# Tuning a nanobody against a cyclic nucleotide-binding domain protein

The target is a cyclic nucleotide-binding domain-containing protein from Desulfovibrionales, possibly just one domain of it.

Target sequence: MREIPFDLSDKDILERLKNVPAFDNLPESHIRAVMKAASVCRYEAGETLINQGDCDNRVFFLIFGKLSILVADKQVGQLQRLGDVFGEMGIIDGSPRSATIKADRASLVISLDDTAIGSLGETSKIFVQAVMYRVFAEVLAIRLREANQKITSLQNELDKLKK

Starting nanobody: QVQLQESGGGLVQAGGSLRLSCAASGTDFSLNSKGWYRQAPGKERELVASILFGGFTDYADSVKGRFTISRDNAKNTVYLQMNSLKPEDTAVYYCAVQDLRSRDIDDNILYWGQGTQVTVSS

In silico complex, binder last:
Amino acid sequence: MREIPFDLSDKDILERLKNVPAFDNLPESHIRAVMKAASVCRYEAGETLINQGDCDNRVFFLIFGKLSILVADKQVGQLQRLGDVFGEMGIIDGSPRSATIKADRASLVISLDDTAIGSLGETSKIFVQAVMYRVFAEVLAIRLREANQKITSLQNELDKLKK
Amino acid sequence: QVQLQESGGGLVQAGGSLRLSCAASGTDFSLNSKGWYRQAPGKERELVASILFGGFTDYADSVKGRFTISRDNAKNTVYLQMNSLKPEDTAVYYCAVQDLRSRDIDDNILYWGQGTQVTVSS
């Protein structure tokens, strides 16, 4: 893992962040507040970002690359779209990591942890936390809708088999 | 309108070097990530190298350690330094600009250049 210099005056960076689904409705000032506490990290192919079972309070947003999700060393999914979020539950409720995340190729992520947020002044900390929890709520709402759609699809297929 | 002009292709002996350039004209290119792709006869177009914001680079496995992508934002130009060339590197090389608004990381090319031929003789 290597930390990359990141400057929001770079129009390419800002353009990329504005197209993250969770950030679609955020003012640029909110995006800048989150990024003030964040790190941008490069992972090479084969590197592990998080290990299943670890107590880890980092949250990640995928910017570029492709990541595998592994549970008990078995691949169960991939993260391959701009702004895919992982690790949020560690911040929300302190849960241990439910999966290992591994880079399939060179990947670029935004990393944010409690230590970085905790080092801000009290007003800035509250603001960044409010923005981050709104982002988490949007991501979780999207996942819930997708899960509900999947449940409906599977129920319909099951009904066809029961006729 | 954005136009991409590739240059620096040609015929070279195996083990030799070439430097490709891609100059952009039209709007300011600093907002978009750039890459080099290649297509050999009868094969699919493949990524060779890309360079993103913050200097983040990605390379095809077949060229790692031999090729280096770089850019000069002041000149709106991206370069591909190709060293230790092999006959397998023979292809048309295309400059490309990524659409940073796309949520798809792999299939997000906004503009293509016309291509420049690279031929590596044994």
């Amino acid at each position: 893992m290597r930390e990359i210099p990141f400057d929001l005056s770079d129009k390419d960076i800002l353009e990329r962040l504005k197209n993250v689904p969770a950030f679609d409705n955020l003012p640029e000032s909110h995006i800048r507040a989150v990024m003030k506490a964040a790190s941008v990290c490069r992972y090479e192919a084969g590197e592990t970002l998080i290990n299943q079972g670890d107590c880890d309070n980092r949250v990640f947003f995928l910017i570029f690359g492709k990541l595998s999700i592994l549970v008990a060393d078995k691949q169960v999914g991939q993260l391959q779209r701009l702004g895919d979020v992982f690790g949020e539950m560690g911040i929300i409720d302190g849960s241990p990591r439910s999966a290992t995340i591994k880079a399939d190729r060179a990947s670029l992520v935004i990393s944010l942890d409690d230590t970085a947020i905790g080092s801000l002044g009290e007003t800035s900390k509250i603001f960044v936390q409010a923005v981050m929890y709104r982002v988490f709520a949007e991501v979780l709402a999207i996942r819930l809708r997708e899960a509900n759609q999947k449940i409906t699809s599977l129920q319909n297929e099951l009904d066809k088999l029961k006729k | 309108q954005v136009q991409l002009q590739e240059s620096g292709g040609g015929l070279v002996q195996a083990g030799g070097s070439l430097r490709l350039s891609c100059a952009a004209s039209g709007t300011d290119f600093s907002l978009n990530s750039k890459g080099w792709y290649r297509q050999a006869p009868g094969k699919e177009r493949e990524l060779v190298a890309s360079i993103l914001f913050g200097g983040f680079t990605d390379y095809a496995d077949s060229v790692k350690g031999r090729f280096t992508i770089s850019r000069d934002n002041a000149k709106n130009t991206v370069y591909l330094q190709m060293n230790s060339l092999k006959p397998e590197d023979t292809a048309v090389y295309y400059c490309a600009v990524q659409d940073l608004r796309s949520r798809d990381i792999d299939d997000n090319i906004l503009y293509w250049g016309q291509g420049t031929q690279v031929t590596v003789s044994s």

The target site spans helices, strands and loops. It offers hydrophobic residues such as Ile4, Phe6, Ile13, Phe64 and Leu108, acidic ones such as Asp10, Asp12 and Asp84, and basic ones such as Arg16, Arg42, Lys66 and Arg105.

All structures and binding effects here are computed, and only experiments could confirm them. Each mutant is built from the current lead, the best design so far, and compared with it. Numbering runs sequentially along each chain rather than following an antibody scheme, and CDR1 to CDR3 are the nanobody's binding loops.

## L100I

Q: What happens when L100I moves a side-chain branch closer to the backbone in CDR3?

A: The mutant ranks worse, so the starting design remains the current lead. Neither can be placed reliably on the target, leaving no contacts to explain the difference.

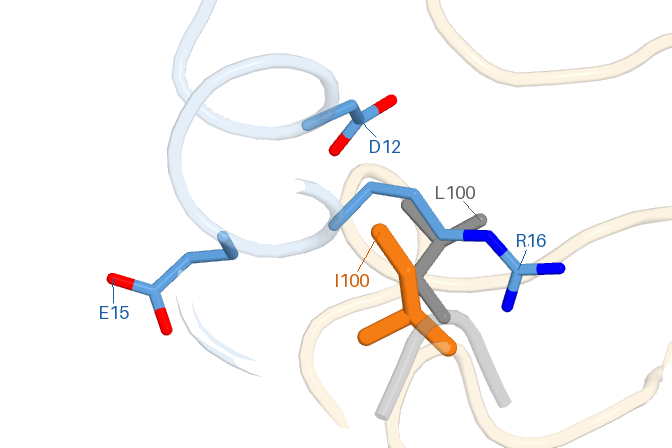
L100I near target Asp12, Glu15 and Arg16, with the old side chain in gray, the new one in orange and target residues in blue. These views use one predicted model apiece and draw its polar contacts as dashes; the description keeps to bonds found in a majority of the models.

## F56R and I105A

Q: How does the binder fare with a charge from F56R in CDR2 and a smaller side chain from I105A in CDR3?

A: Computed binding goes down, and both mutations are dropped. Each removes hydrophobic surface, but without a dependable model of either complex the cause is unknown.

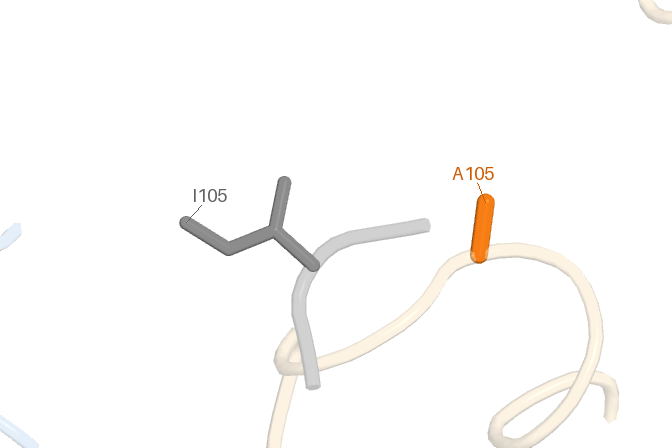
I105A, with the old binder laid onto the new pose and no target residue close enough to draw.

## L110F

Q: Does it matter if L110F puts an aromatic ring near the end of CDR3?

A: Yes, this mutant ranks better and becomes the current lead. The binder now takes a well-defined position on the target. Its Phe110 makes no consistent target contact, so any benefit may be indirect, perhaps through the shape of CDR3.

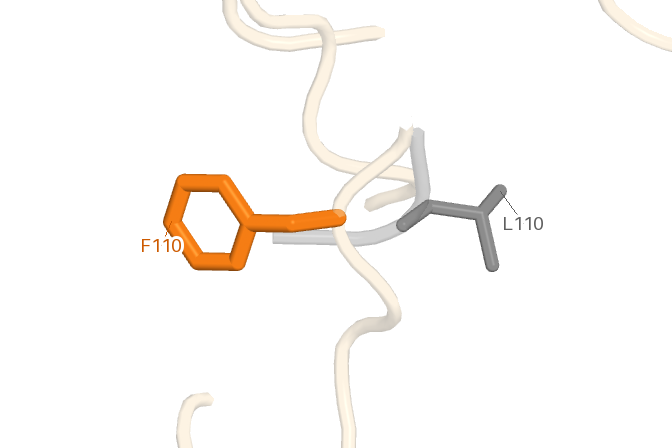
L110F, with the old binder laid onto the new pose and no target residue within drawing range.

## F56Q

Q: What follows when F56Q exchanges a CDR2 ring for a polar amide?

A: The mutation is predicted to weaken binding greatly and is discarded. Binder Phe56 rests against target Ile4 and Phe6, whereas the mutant has no clear placement. Glutamine is probably a poor match for that oily surface.

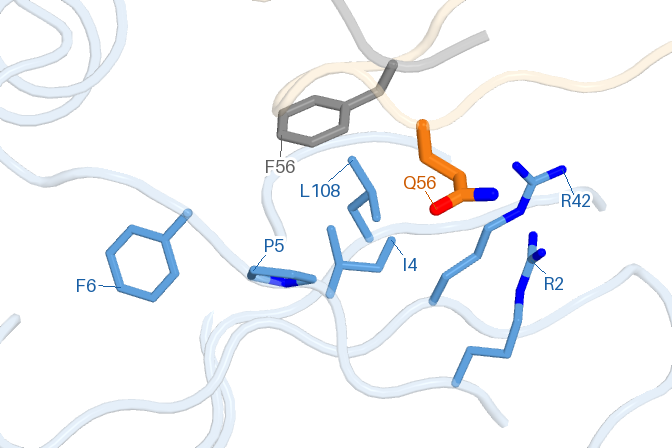
F56Q among target Ile4, Pro5, Phe6, Arg42 and Leu108.

## R103Y and I105R

Q: What if R103Y and I105R shift a positive charge along CDR3?

A: The mutant ranks far worse, and the current lead stands. Binder Arg103 forms a salt bridge with target Asp84 and hydrogen-bonds to the backbone of Leu82. Binder Ile105 nestles against target Phe64, Gly65, Lys66, Gln80 and Arg105, where an arginine might be repelled. The mutant's placement is uncertain, and this pair alone cannot apportion the blame.

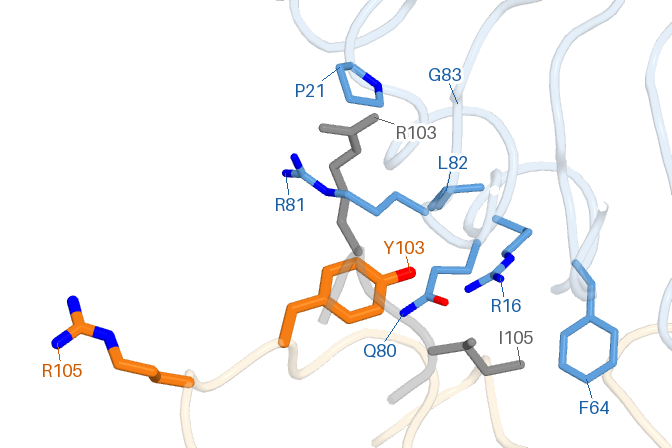
R103Y and I105R laid onto the earlier design's pose, near target Pro21, Phe64, Gln80, Arg81 and Leu82.

## S33R and D58E

Q: How do longer side chains from S33R in CDR1 and D58E in CDR2 affect the design?

A: Computed binding goes up, and both are carried forward. Binder Ser33 has no lasting contact, but Arg33 reaches target Phe64, despite the like charge of target Arg105 nearby. Binder Asp58 pairs with target Arg42 while close to acidic Glu44; the longer Glu58 pairs with target Arg105 instead and touches Ala106. Added packing and better charge pairing may both contribute.

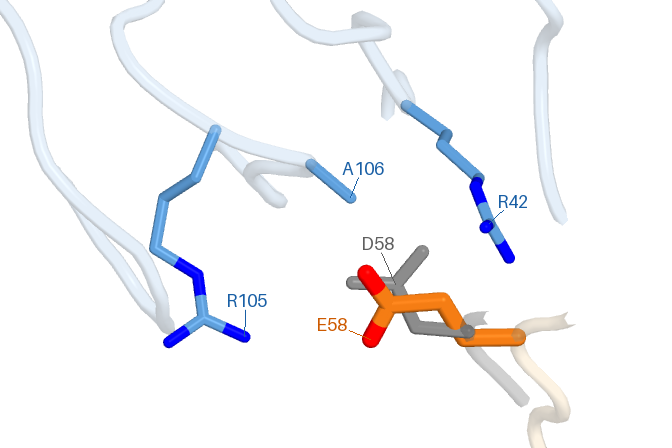
D58E with target Arg42, Arg105 and Ala106.

## D106N

Q: What does D106N do by removing a CDR3 charge while keeping nearly the same shape?

A: This mutant is expected to be a much weaker binder and is set aside. Binder Asp106 makes a salt bridge to target Lys66 and a hydrogen bond to Gln80, while asparagine only grazes Gln80. Binder Asp104 also loses Gln80, suggesting that the charge pair steadies this stretch of loop.

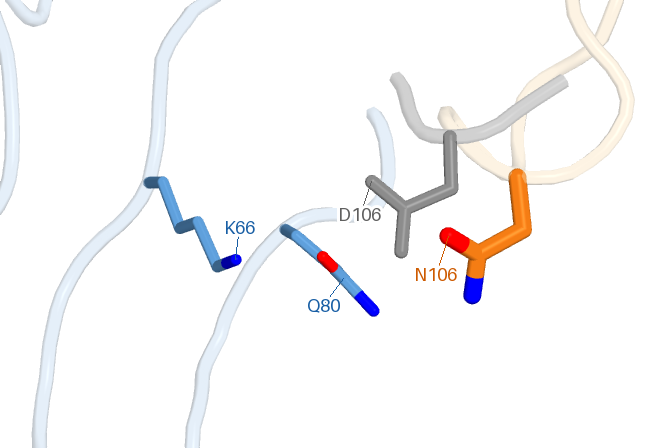
D106N beside target Lys66 and Gln80.

## F53L and D104Y

Q: What comes of removing a ring with F53L in CDR2 and adding one with D104Y in CDR3?

A: Computed binding falls sharply, so neither is kept. Binder Phe53 lies against target Ile13, Arg16 and Ile63, and binder Asp104 hydrogen-bonds to target Gln80. The mutant has no trustworthy placement, and disturbing either patch could be responsible.

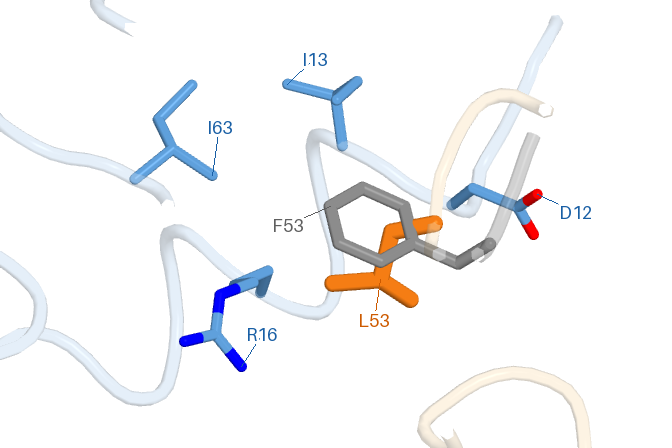
F53L with target Asp12, Ile13, Arg16 and Ile63.

## T57Q and I105N

Q: How does the design respond to amides from T57Q in CDR2 and I105N in CDR3?

A: It ranks worse, leaving the current lead unchanged. Binder position 57 keeps its backbone hydrogen bond to target Arg42. Binder Asn105, however, only brushes target Gly65 and Gln80, giving up isoleucine's packing and backbone bond to Gln80. That makes I105N the likelier cause, though it is not tested alone.

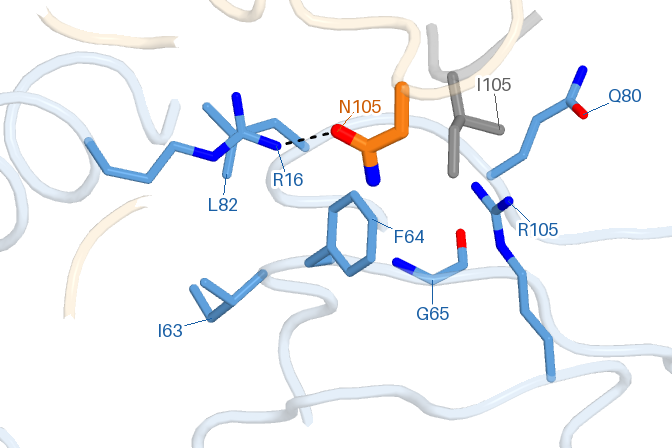
I105N near target Phe64, Gly65, Gln80 and Arg105.

## L31G and G54P

Q: What happens when L31G loosens the CDR1 backbone and G54P stiffens CDR2?

A: The pair is predicted to strengthen binding and joins the current lead. Binder position 31 trades packing against target Glu15 and Arg16 for a backbone hydrogen bond to Asp12, which also gains a salt bridge from binder Lys34. Binder Pro54, like the glycine before it, hardly meets the target. Altered loop shape may explain the gain, but neither mutation can take sole credit.

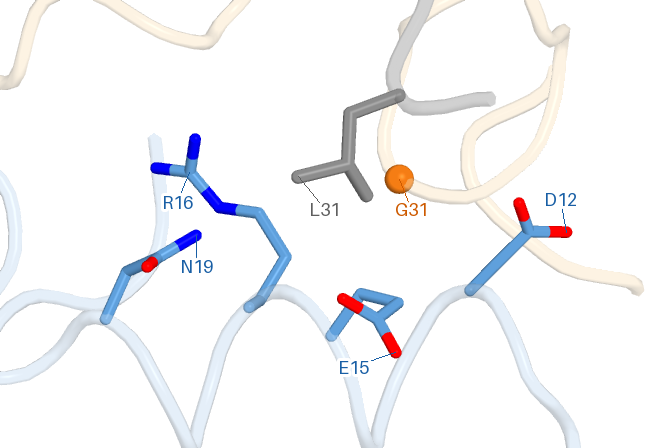
L31G with target Asp12, Glu15, Arg16 and Asn19.

## D106E and D107N

Q: What if D106E lengthens one CDR3 acid and D107N neutralizes the next?

A: Computed binding goes down, and the pair is rejected. Binder Glu106 loses the salt bridge to target Lys66 and only skims Gln80, while binder Ile105 loses its backbone bond to Gln80. Binder position 107 has no steady partner before or after, so the contacts point toward position 106.

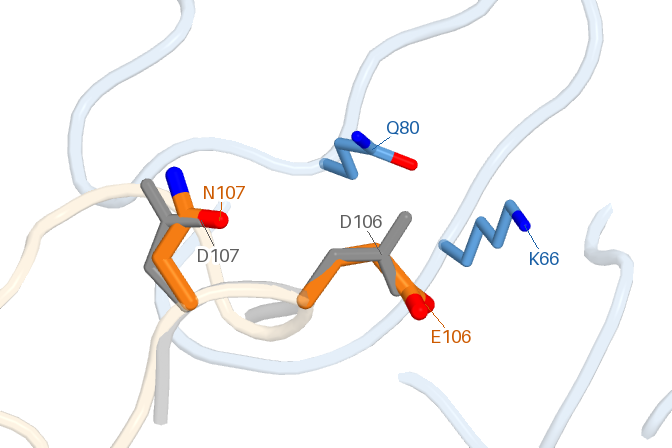
D106E and D107N near target Lys66 and Gln80.

## R103Y

Q: How does the CDR3 mutation R103Y behave on its own?

A: It ranks far worse and is not retained. Tyrosine still touches target Pro21 and Arg81, keeps the backbone pairing with Leu82 and even adds a hydrogen bond to Arg81. Yet the salt bridge to target Asp84 and the side-chain bond to Leu82's backbone disappear. These seem to outweigh any relief from separating two arginines.

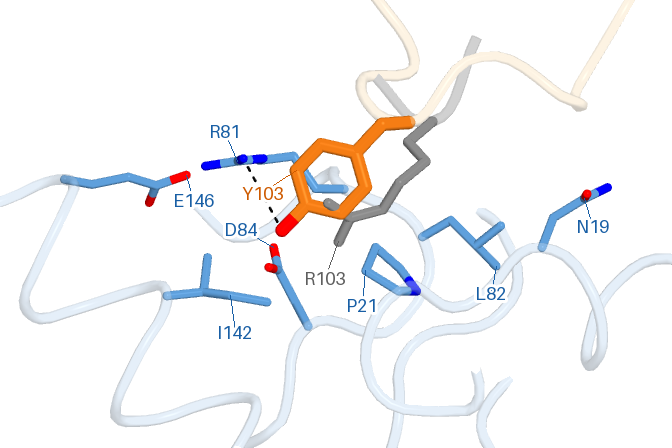
R103Y among target Pro21, Arg81, Leu82 and Asp84.

## K34I and F56M

Q: What results from pairing K34I in CDR1 with F56M in CDR2?

A: The mutant is expected to bind far more weakly, so the current lead stays. Isoleucine cannot replace binder Lys34's salt bridge to target Asp12. Methionine is hydrophobic but lacks the flat ring that binder Phe56 sets against target Arg42, Phe64, Ala106, Ser107 and Leu108. No reliable complex emerges, and either loss may matter.

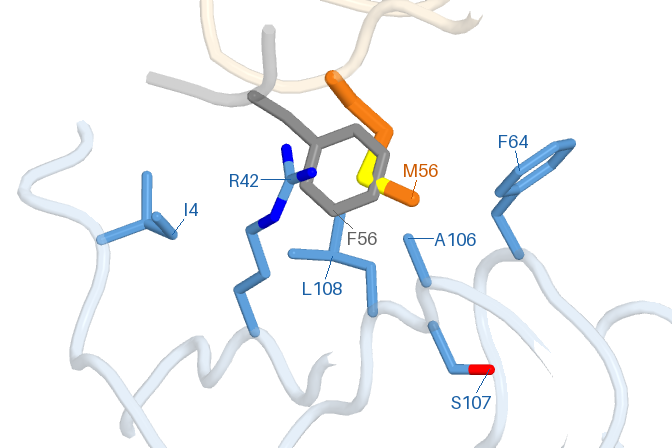
F56M with target Ile4, Arg42, Phe64, Ala106, Ser107 and Leu108.

## L100N

Q: What changes when L100N places a polar side chain of similar size in CDR3?

A: Computed binding drops steeply, and leucine is kept. Binder Leu100 leans on target Arg16 and Phe64, with a backbone hydrogen bond to Arg16; asparagine makes only glancing contact with target Asn19. New contacts elsewhere, including binder Leu52 against target Arg16, apparently cannot make up for the lost packing.

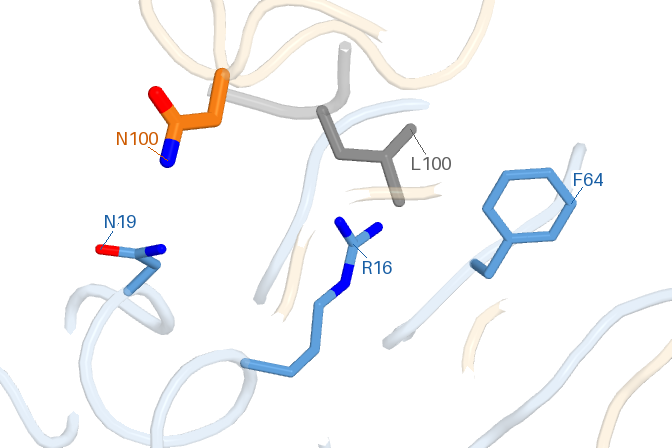
L100N near target Arg16, Asn19 and Phe64.

## D106E

Q: What does D106E alone do, keeping the CDR3 charge but adding a methylene group?

A: It is predicted to weaken binding and is left out. The salt bridge to target Lys66 and hydrogen bond to Gln80 are again lost, and binder Ile105 slips off target Phe64. Side-chain length appears to matter here as well as charge.

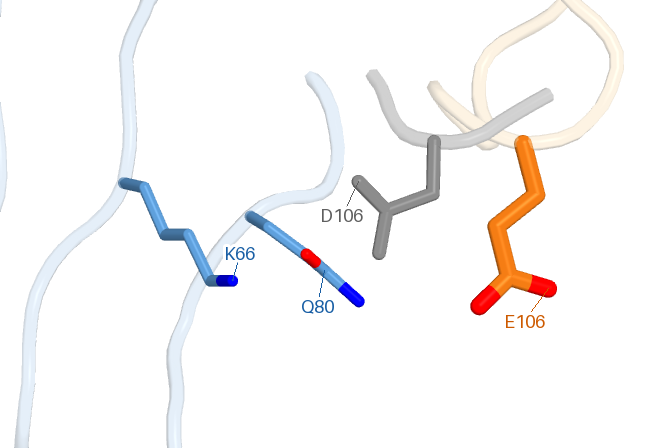
D106E beside target Lys66 and Gln80.

## K34R and G55S

Q: How do the modest exchanges K34R in CDR1 and G55S in CDR2 play out?

A: The mutant ranks better and takes over as the current lead. Binder Gly55 scarcely reaches target Ile4, whereas serine sits against target Pro5 and hydrogen-bonds to its backbone. Binder Phe53 also shifts from target Ile4 to Phe6 and Arg16. Binder Arg34 gives up lysine's salt bridge to target Asp12 and finds no regular partner. The contacts suggest G55S as the contributor, but no mutant isolates it.

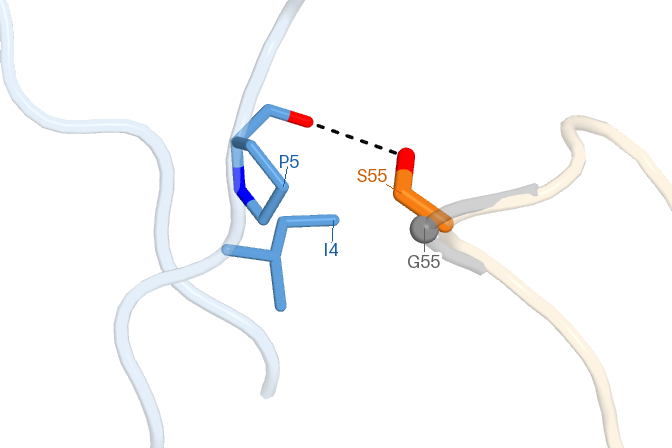
G55S with target Ile4 and Pro5.

## R33E and D106K

Q: What follows from reversing charges with R33E in CDR1 and D106K in CDR3?

A: Computed binding goes far down, and neither is adopted. Binder Glu33 stays against target Phe64 and gains a salt bridge to Arg105. Binder Lys106, however, loses aspartate's bonds to target Lys66 and Gln80, and binder Arg103 loses its backbone pairing with target Leu82. The CDR3 disruption plausibly outweighs the new charge pair.

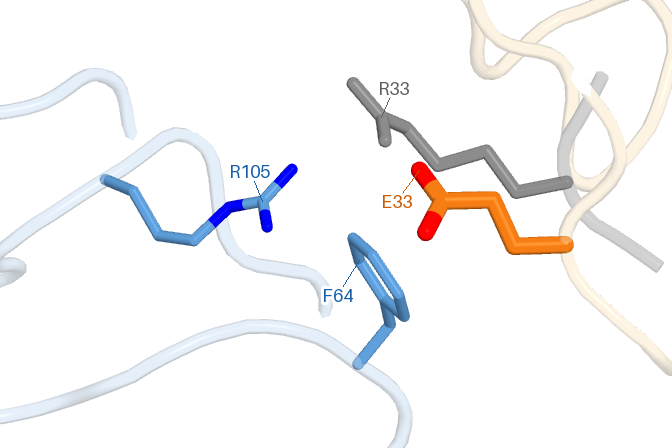
R33E with target Phe64 and Arg105.

## S55K and F56G

Q: What if S55K adds a long side chain to CDR2 while F56G removes its neighbor's?

A: The mutant ranks far worse and is discarded. The mutations remove the serine that bonds to target Pro5 and the ring that spans target Ile4, Phe64 and Leu108. The binder no longer settles into a clear position, consistent with the other replacements of its Phe56, although S55K may contribute.

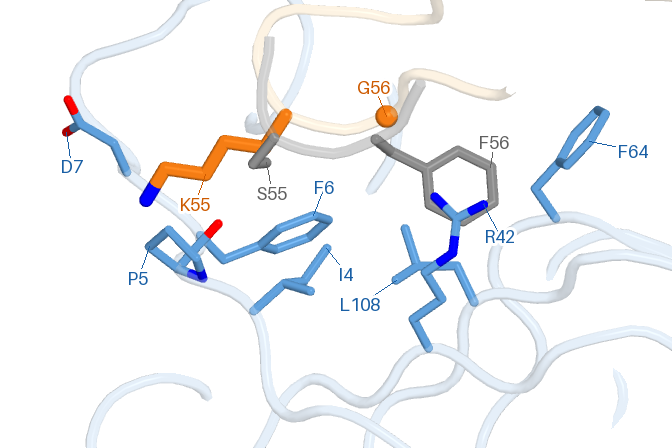
S55K and F56G laid onto the earlier design's pose, near target Ile4, Pro5, Phe6, Arg42, Phe64 and Leu108.

## The final design

The best design carries L31G, S33R, K34R, G54P, G55S, D58E and L110F. It ranks far better than the start, and its interface is predicted with confidence.

Final nanobody: QVQLQESGGGLVQAGGSLRLSCAASGTDFSGNRRGWYRQAPGKERELVASILFPSFTEYADSVKGRFTISRDNAKNTVYLQMNSLKPEDTAVYYCAVQDLRSRDIDDNIFYWGQGTQVTVSS

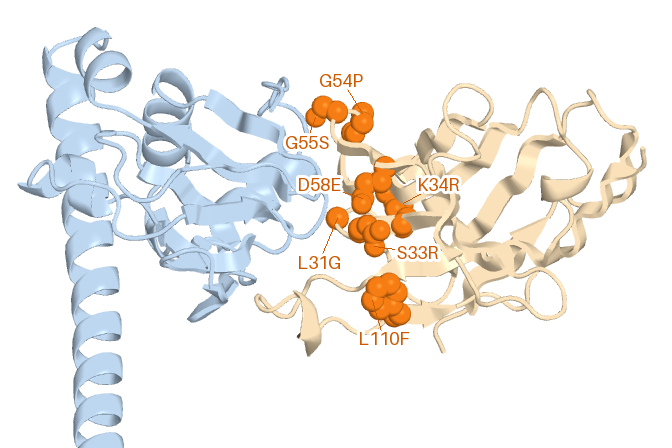
The whole final complex, with the target in pale blue, the binder in pale orange and side chains that differ from the start as orange spheres.

## What this target wants from a binder

The predictions favor a hydrophobic center. In CDR2, aromatic Phe53 and Phe56 together cover target Ile4, Phe6, Ile13, Phe64 and Leu108, with the firmer evidence for Phe56. Binder Arg33, Leu52, Leu100 and Ile105 also gather around target Phe64.

Around that center, they favor precisely fitted polar groups. The clearest are binder Arg103, facing target Asp84 and the Leu82 backbone, and the short acid Asp106, facing target Lys66 and Gln80. Binder Ser55 against target Pro5 and binder Glu58 against target Arg105 also look useful, though each arrives alongside another mutation. Binder Phe110 is favored without any steady target contact.

The changes to avoid, by these predictions, are removing the ring at binder position 56, making positions 100 or 105 polar, replacing Arg103 with tyrosine, and neutralizing, lengthening or reversing the acid at 106. Even a conservative exchange can lower computed binding, and it can disturb neighboring contacts as well as its own.